Researcher: The surface this minibinder covers on the bacterial phosphonate metabolism regulator PhnF is a set of strands, with a neighbouring loop and helix, where hydrophobic side chains lie among charged ones.

The target sequence is: MQLYMDIAKQLEQEVQSQFKVGEFLPSESRLADRFDVNRHTVRRAIDELVFCGLIERQQGRGNQVIRQPYAYPLNQGAHFTHNLTKQGYMPRCEVLSRQLISASEHLAKVLNIKLNAQVIKLTTLRVIDGLPCSLIEHFLPNTEWWGPLQHFESGSLHQYIHQQLDTDLTRQSTKLRSRMPNRQERKQLKLSENIPLIIFRTVNVASQTNQVMEYSCSYTRSDMIEIVLEH

The starting binder is: NPYAPILARLVRQLVAVLLEMAAIRERVYASDDEAERARLLARFRELRAELEALNEEFQYYFDLFFAEEERERRRRS

Computed backbone of the complex, before any changes:
């Protein structure tokens, strides 16, 4: 294991136990003295925490804690969202845009509709404690939902569809991809560079008919994926 | 959900592989040592295969995780 990785692990533990969001780490000079290493090694260790999404470099101000590692008992099953609430984090979903678009060849095949048929594109942003963690594109082939969906402002889209549109969605499939983010994705998710994305491409069907009712593409910061895996 | 810890582990493994692949690409571009470049490229190919295997493993357990979430949701309704 690289020396800077050992230091990064130690600092991560300290961020979890000794720092609040908004506080600044000691200077790189002080950390270098403390760990008896050169400043380059400390800077690299801090870069690892930046890659993990725990620290952000504030030009001229230092290294600010922007997220604590969540102490959530994933081995306890359904406590994921409950633990976030106990820690004062409440996931919320923001609608960024609503559009009617023409189906591309790929989208038409996935949704089992004609090329160039109209599709609702709903773009949402999942935010936890002020930090964007997932960008989600929802492609909905039932254009009769266009009017009702103008009233969806926040919360669970699937719950809204169930309660307001009398449609129960069941996941048919999810395909996972992972890659480094592009420039637009970094801007929308407020990423410093080099945080990989976990991408979920999900096909949802109406439970009663097996008709495809949603294709969604979720772009989630990898350093927050454990938080986002909620239902 | 009994599959959540497994998915969390797999995400950490995926992230580690992607970051190592990115670092190797930069080292290849910076190196003028042909033996080092060949070694780095061989490691990159290994990591790409590992990434594909991790994606498949994640897919398997994600399906199980989601099936368990659906079962829990039905019990509560």
């Amino acid at each position: 294991m690289q020396l800077y990785m050992d230091i990064a692990k130690q600092l991560e533990q300290e961020v979890q136990s000794q720092f609040k969001v908004g506080e600044f780490l000691p200077s790189e000079s002080r950390l270098a003295d403390r760990f008896d290493v050169n400043r380059h090694t400390v800077r690299r260790a801090i870069d690892e925490l930046v890659f993990c999404g725990l620290i952000e470099r504030q030009q001229g101000r230092g290294n600010q804690v922007i997220r604590q590692p969540y102490a959530y008992p994933l081995n306890q099953g359904a406590h994921f969202t409950h633990n976030l609430t106990k820690q004062g984090y409440m996931p919320r979903c923001e609608v960024l845009s609503r559009q009617l678009i023409s189906a591309s060849e790929h989208l038409a095949k996935v949704l089992n509709i004609k090329l160039n048929a109209q599709v609702i594109k709903l773009t949402t942003l999942r935010v936890i404690d002020g930090l964007p963690c997932s960008l989600i594109e929802h492609f909905l082939p039932n254009t009769e939902w266009w009017g009702p969906l103008q009233h969806f402002e926040s919360g669970s889209l699937h719950q809204y569809i169930h309660q307001q549109l009398d449609t129960d969605l069941t996941r048919q499939s999810t395909k996972l991809r992972s890659r480094m983010p592009n420039r637009q994705e970094r801007k929308q998710l407020k990423l410093s560079e080099n945080i990989p994305l976990i991408i979920f491409r999900t096909v949802n069907v109406a439970s009663q008919t097996n008709q495809v009712m949603e294709y969604s593409c979720s772009y989630t910061r990898s350093d927050m994926i454990e938080i986002v895996l909620e239902h | 959900n009994p599959y959540a810890p497994i998915l969390a582990r797999l995400v950490r493994q995926l992230v580690a592989v992607l970051l190592e692949m990115a670092a190797i690409r930069e080292r290849v571009y910076a190196s003028d040592d042909e033996a080092e470049r060949a070694r780095l490229l061989a490691r990159f190919r290994e990591l790409r295969a590992e990434l594909e295997a991790l994606n498949e493993e994640f897919q398997y357990y994600f399906d199980l995780f989601f099936a368990e979430e659906e079962r829990e949701r039905r019990r509560r309704s």

How do they fit together?

Modeller: All structures and binding outcomes here are computed, not measured. Binder helix 1 lays L7, V11, V15, L18 and L19 across target L229, I225, P196 and S178. Helix 2 covers target L176, F200, T174 and R171.

Researcher: The first trial is N55E, in helix 2. What happens?

Modeller: Predicted affinity rises sharply. The asparagine only rests against target L176. Glutamate keeps that contact, reaches R177 and hydrogen-bonds to the backbone and side chain of target S178. Its extra length probably brings good acceptors within reach of the strand. This design becomes the baseline.

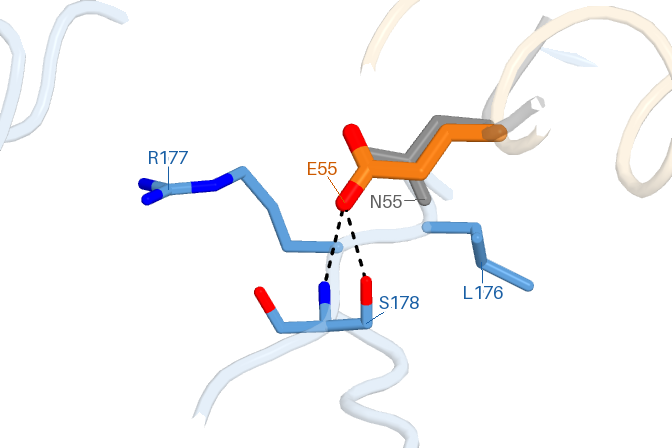
N55E beside target L176, R177 and S178, with the old binder laid onto the new pose, the old side chain gray, the new one orange and target residues blue. Only one of the repeated predictions is pictured each time, with dashes for its possible hydrogen bonds; the text goes by what most predictions agree on, which may be fewer bonds.

Researcher: What about F66W, further along that helix?

Modeller: It is predicted to be neutral. In the baseline, phenylalanine lies against target H82 and L84, whereas tryptophan lies against R171. The larger ring seems to trade one resting place for another, and F66 stays.

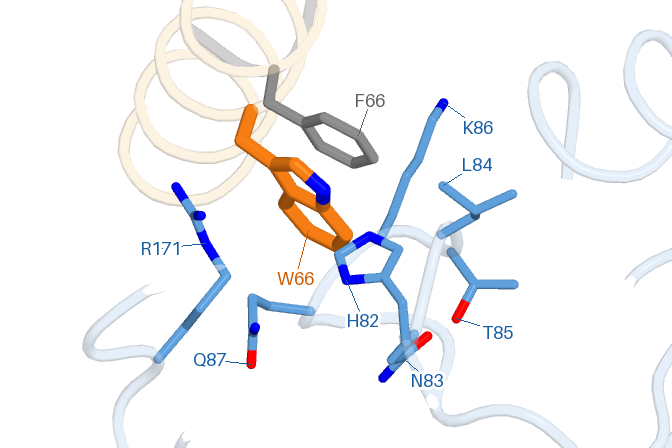
F66W with target H82, L84 and R171 among the residues drawn.

Researcher: How do F44Y and F58A fare together in helix 2?

Modeller: The pair is predicted to be beneficial. Either ring at binder position 44 meets target F51, and alanine at 58 still touches target L176. Elsewhere, binder V11 gains target I198, and binder Q59 gains target K175. Removing a bulky ring may let the helices settle closer, but neither replacement is tested alone. Both are carried forward.

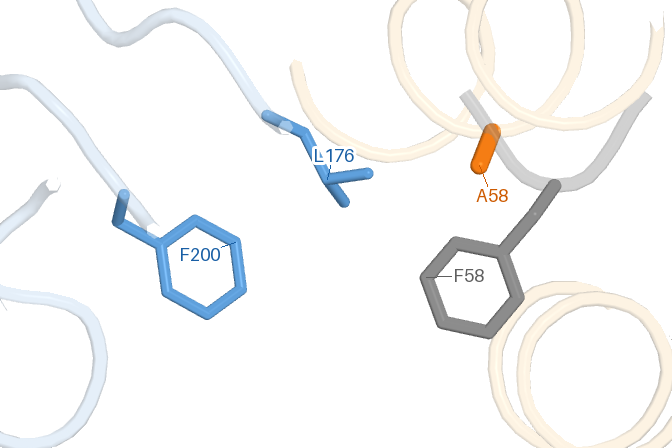
F58A beside target L176 and F200.

Researcher: And L18M in helix 1, with R76E near the end of helix 2?

Modeller: Predicted affinity falls. Methionine covers target S178, R179 and P196 as leucine does. R76E removes a positive charge from near target K86, but the glutamate finds no lasting partner. The binder shifts, its L41 losing target F51 and its E55 losing target R177. Those losses may outweigh any relief from repulsion, though I cannot assign them to either replacement. The baseline stands.

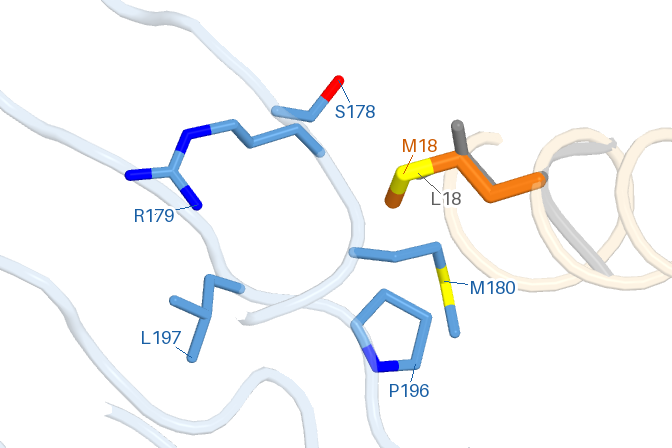
L18M near target S178, R179 and P196, with the old binder overlaid on the new pose.

Researcher: What does L7F do in helix 1?

Modeller: Predicted affinity is essentially unchanged. Leucine touches target L229, and phenylalanine extends to L176 and F200 as well. There appears to be room for a ring on this hydrophobic patch, but wider coverage brings no clear gain, so L7 remains.

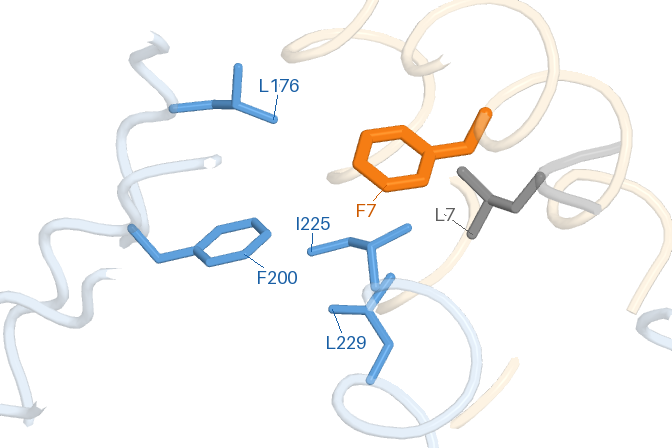
L7F among target L176, F200, I225 and L229.

Researcher: What comes of combining Y44F and E55P?

Modeller: The combination is predicted to be strongly deleterious. The binder cannot be placed reliably, so there are no new contacts to interpret. In the baseline, Y44 meets target F51 and E55 bonds to target S178. Proline cannot make those side-chain bonds and tends to break helices, making it the likelier cause, especially as earlier designs dock with F44. Neither replacement is kept.

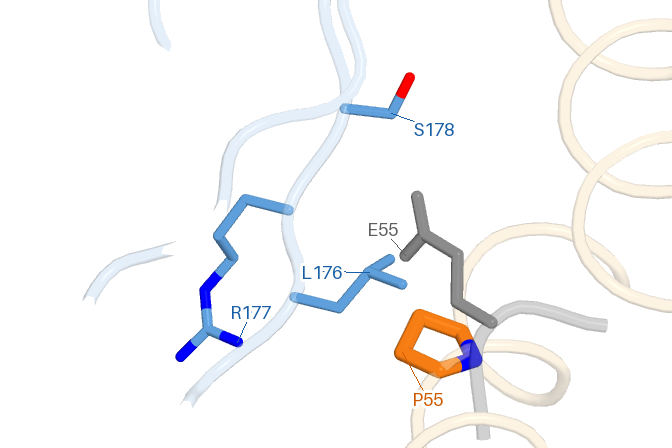
E55P with target L176, R177 and S178.

Researcher: How about F62V, in helix 2?

Modeller: Predicted affinity rises. Valine keeps phenylalanine's contacts with target T174 and F200 and adds L176, while binder F66 gains target T174. A compact hydrophobic group probably lets this part of the helix fit the strands more snugly. V62 joins the baseline.

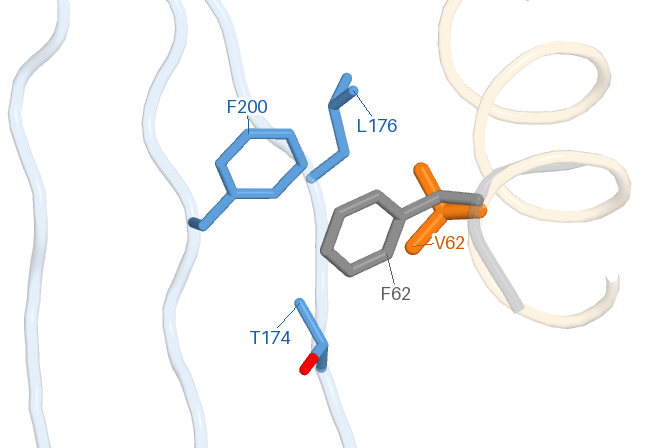
F62V against target T174, L176 and F200, with the old binder overlaid on the new pose.

Researcher: What is the result of V15L with L19R, both in helix 1?

Modeller: Predicted affinity falls steeply. Position 15 still touches target P196. Binder L19, however, spreads over target loop residues M180, N194 and P196, whereas arginine only grazes N194, and the binder moves. Lost loop packing, the new charge or extra bulk at 15 could each contribute. Both replacements are dropped.

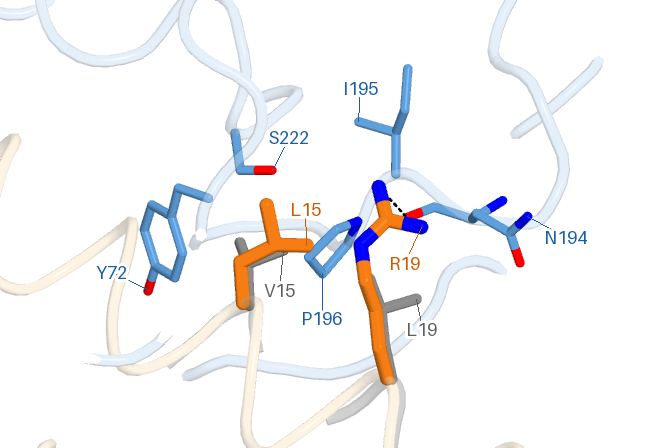
V15L and L19R near target N194, I195 and P196, with the old binder overlaid on the new pose.

Researcher: And L19Q on its own?

Modeller: That replacement is predicted to be neutral. Glutamine holds on to target P196 but gives up M180 and N194. Leucine's broader coverage therefore seems dispensable, and its loss alone is unlikely to explain the previous trial. The baseline keeps L19.

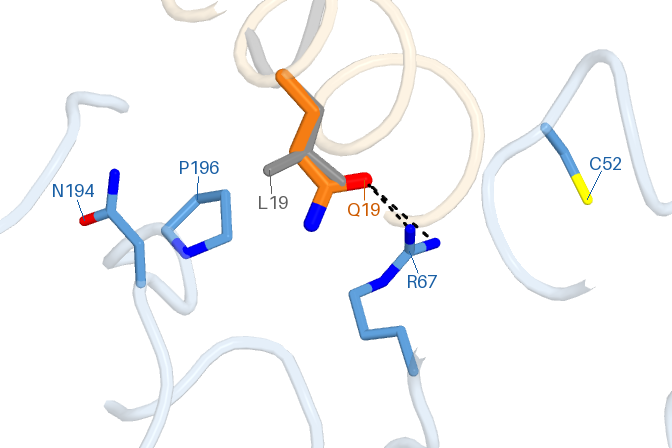
L19Q with target N194 and P196, the old binder overlaid on the new pose.

Researcher: What follows from A8R, earlier in helix 1?

Modeller: Predicted affinity stays about level. Alanine sits against target E226, and arginine adds a salt bridge to it as the binder changes position. Competition from water and the cost of ordering a long side chain may cancel the attraction. A8 is retained.

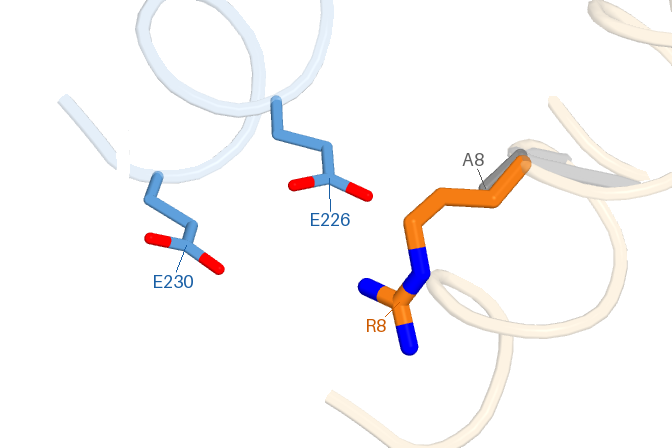
A8R near target E226 and E230, with the old binder overlaid on the new pose.

Researcher: How does L14K fare, in the middle of that helix?

Modeller: It is predicted to be highly deleterious. Leucine only brushes target L176, S178 and I198. Lysine hydrogen-bonds to S178, while binder E55 loses its bond to that serine's side chain. The lysine seems to disturb an existing interaction while bringing charge close to hydrophobic residues. It is not adopted.

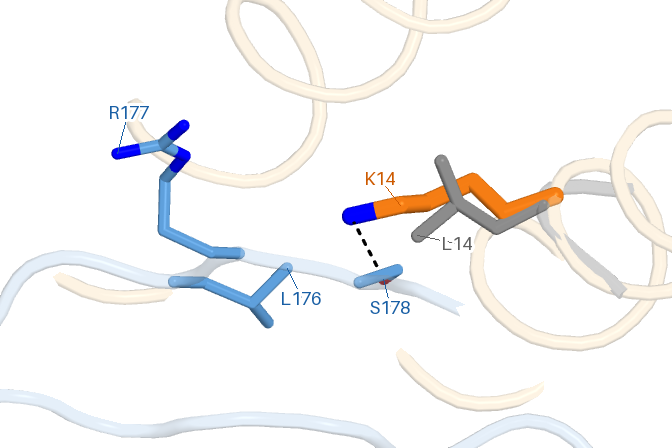
L14K beside target L176, R177 and S178, with the old binder overlaid on the new pose.

Researcher: And L14W at the same position?

Modeller: Predicted affinity again falls a long way. Unlike the lightly touching leucine, tryptophan presses on target L176, R177 and S178 and hydrogen-bonds to the serine. Binder E55 loses its S178 bonds and its R177 contact, and binder R76 comes near the similarly charged target K86. Both trials suggest that L14 is useful because it leaves E55 undisturbed, and it stays.

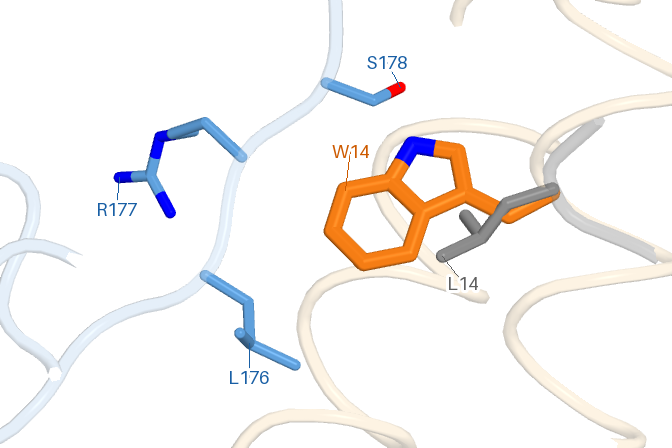
L14W beside target L176, R177 and S178, with the old binder overlaid on the new pose.

Researcher: What about E55Y together with F66Y?

Modeller: This pair is predicted to be strongly deleterious, and the contacts do not explain why. Like glutamate, Y55 meets target R177 and bonds to the backbone and side chain of S178, and it adds packing against L176 and S178. Binder Y66 keeps phenylalanine's contacts with target R171 and T174. Either replacement could be responsible, and neither goes forward.

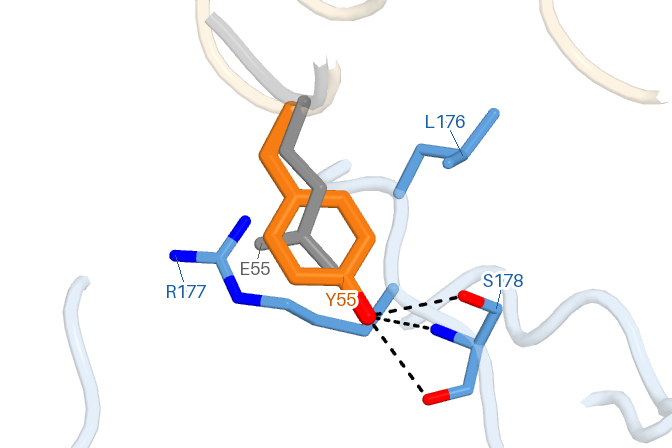
E55Y with target L176, R177 and S178, the old binder overlaid on the new pose.

Researcher: What does E55H do?

Modeller: Predicted affinity holds roughly steady. Histidine preserves the bonds to target S178 and the contact with R177, to which it also hydrogen-bonds. Binder E52 gains a salt bridge to that arginine. A negative charge at 55 thus seems unnecessary when these polar interactions are available. E55 remains in the baseline.

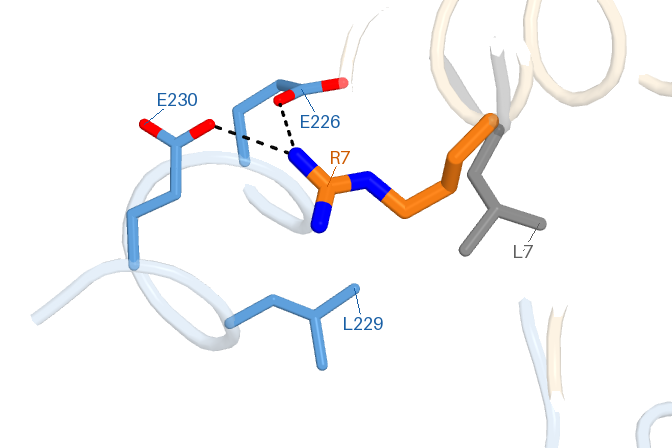
L7R is drawn with target E226, L229 and E230.

Researcher: To put these in their proper order, L7R in helix 1 comes just before E55H, from the same baseline. How does it fare?

Modeller: L7R is predicted to be deleterious. Arginine keeps leucine's contact with target L229 and forms a salt bridge with E226, but binder F65 loses its contact with L229. Since phenylalanine is tolerated at 7, this spot seems to prefer a hydrophobic side chain. Neither L7R nor the E55H trial that follows it changes the baseline.

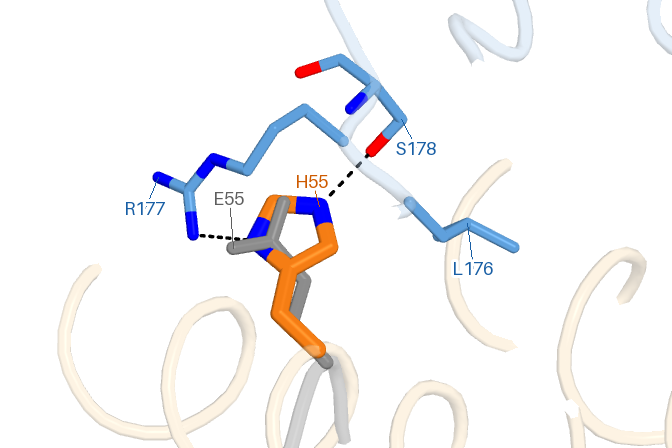
E55H beside target L176, R177 and S178, with the old binder overlaid on the new pose.

Researcher: And E55M?

Modeller: Predicted affinity falls sharply. Methionine lies against target L176 and R177 but makes none of glutamate's bonds to S178. Binder A58 loses target L176, although binder F66 gains target F200. Length and packing apparently cannot substitute for hydrogen bonding here, so the replacement is discarded.

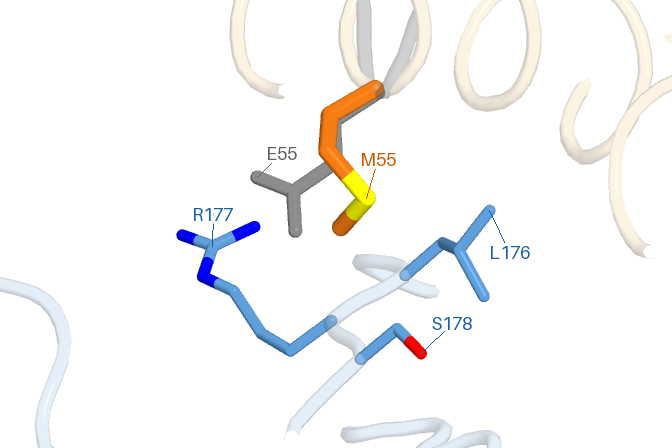
E55M beside target L176, R177 and S178, with the old binder overlaid on the new pose.

Researcher: Which design is best overall?

Modeller: The one carrying F44Y, N55E, F58A and F62V. Its predicted affinity is far above that of the starting binder, and its interface is modelled with confidence.

Its sequence is: NPYAPILARLVRQLVAVLLEMAAIRERVYASDDEAERARLLARYRELRAELEALEEEAQYYVDLFFAEEERERRRRS

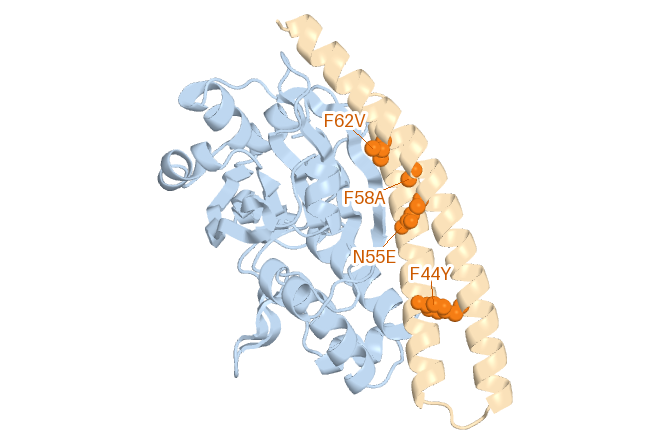
The whole final complex, with the target pale blue, the binder pale orange and side chains that differ from the start as orange spheres.

Researcher: So what does this target want from a binder?

Modeller: The predictions favor a side chain at binder position 55 that hydrogen-bonds to the backbone and side chain of target S178, with glutamate and histidine about equal. They favor compact hydrophobic residues over target L176 and F200: valine at 62, and alanine at 58, tested only alongside Y44. Hydrophobic binder residues 7, 11, 15, 18 and 65 cover target L229, I225, I198 and P196, while binder Q59 bonds to the strand backbone and F66 rests on target R171 and T174.

They disfavor lysine or tryptophan at 14, methionine at 55 and arginine at 7. Proline or tyrosine at 55 and arginine at 19 are suspect too, though seen only in pairs. An added contact or salt bridge is not by itself expected to strengthen binding, least of all when it displaces the bonds to target S178.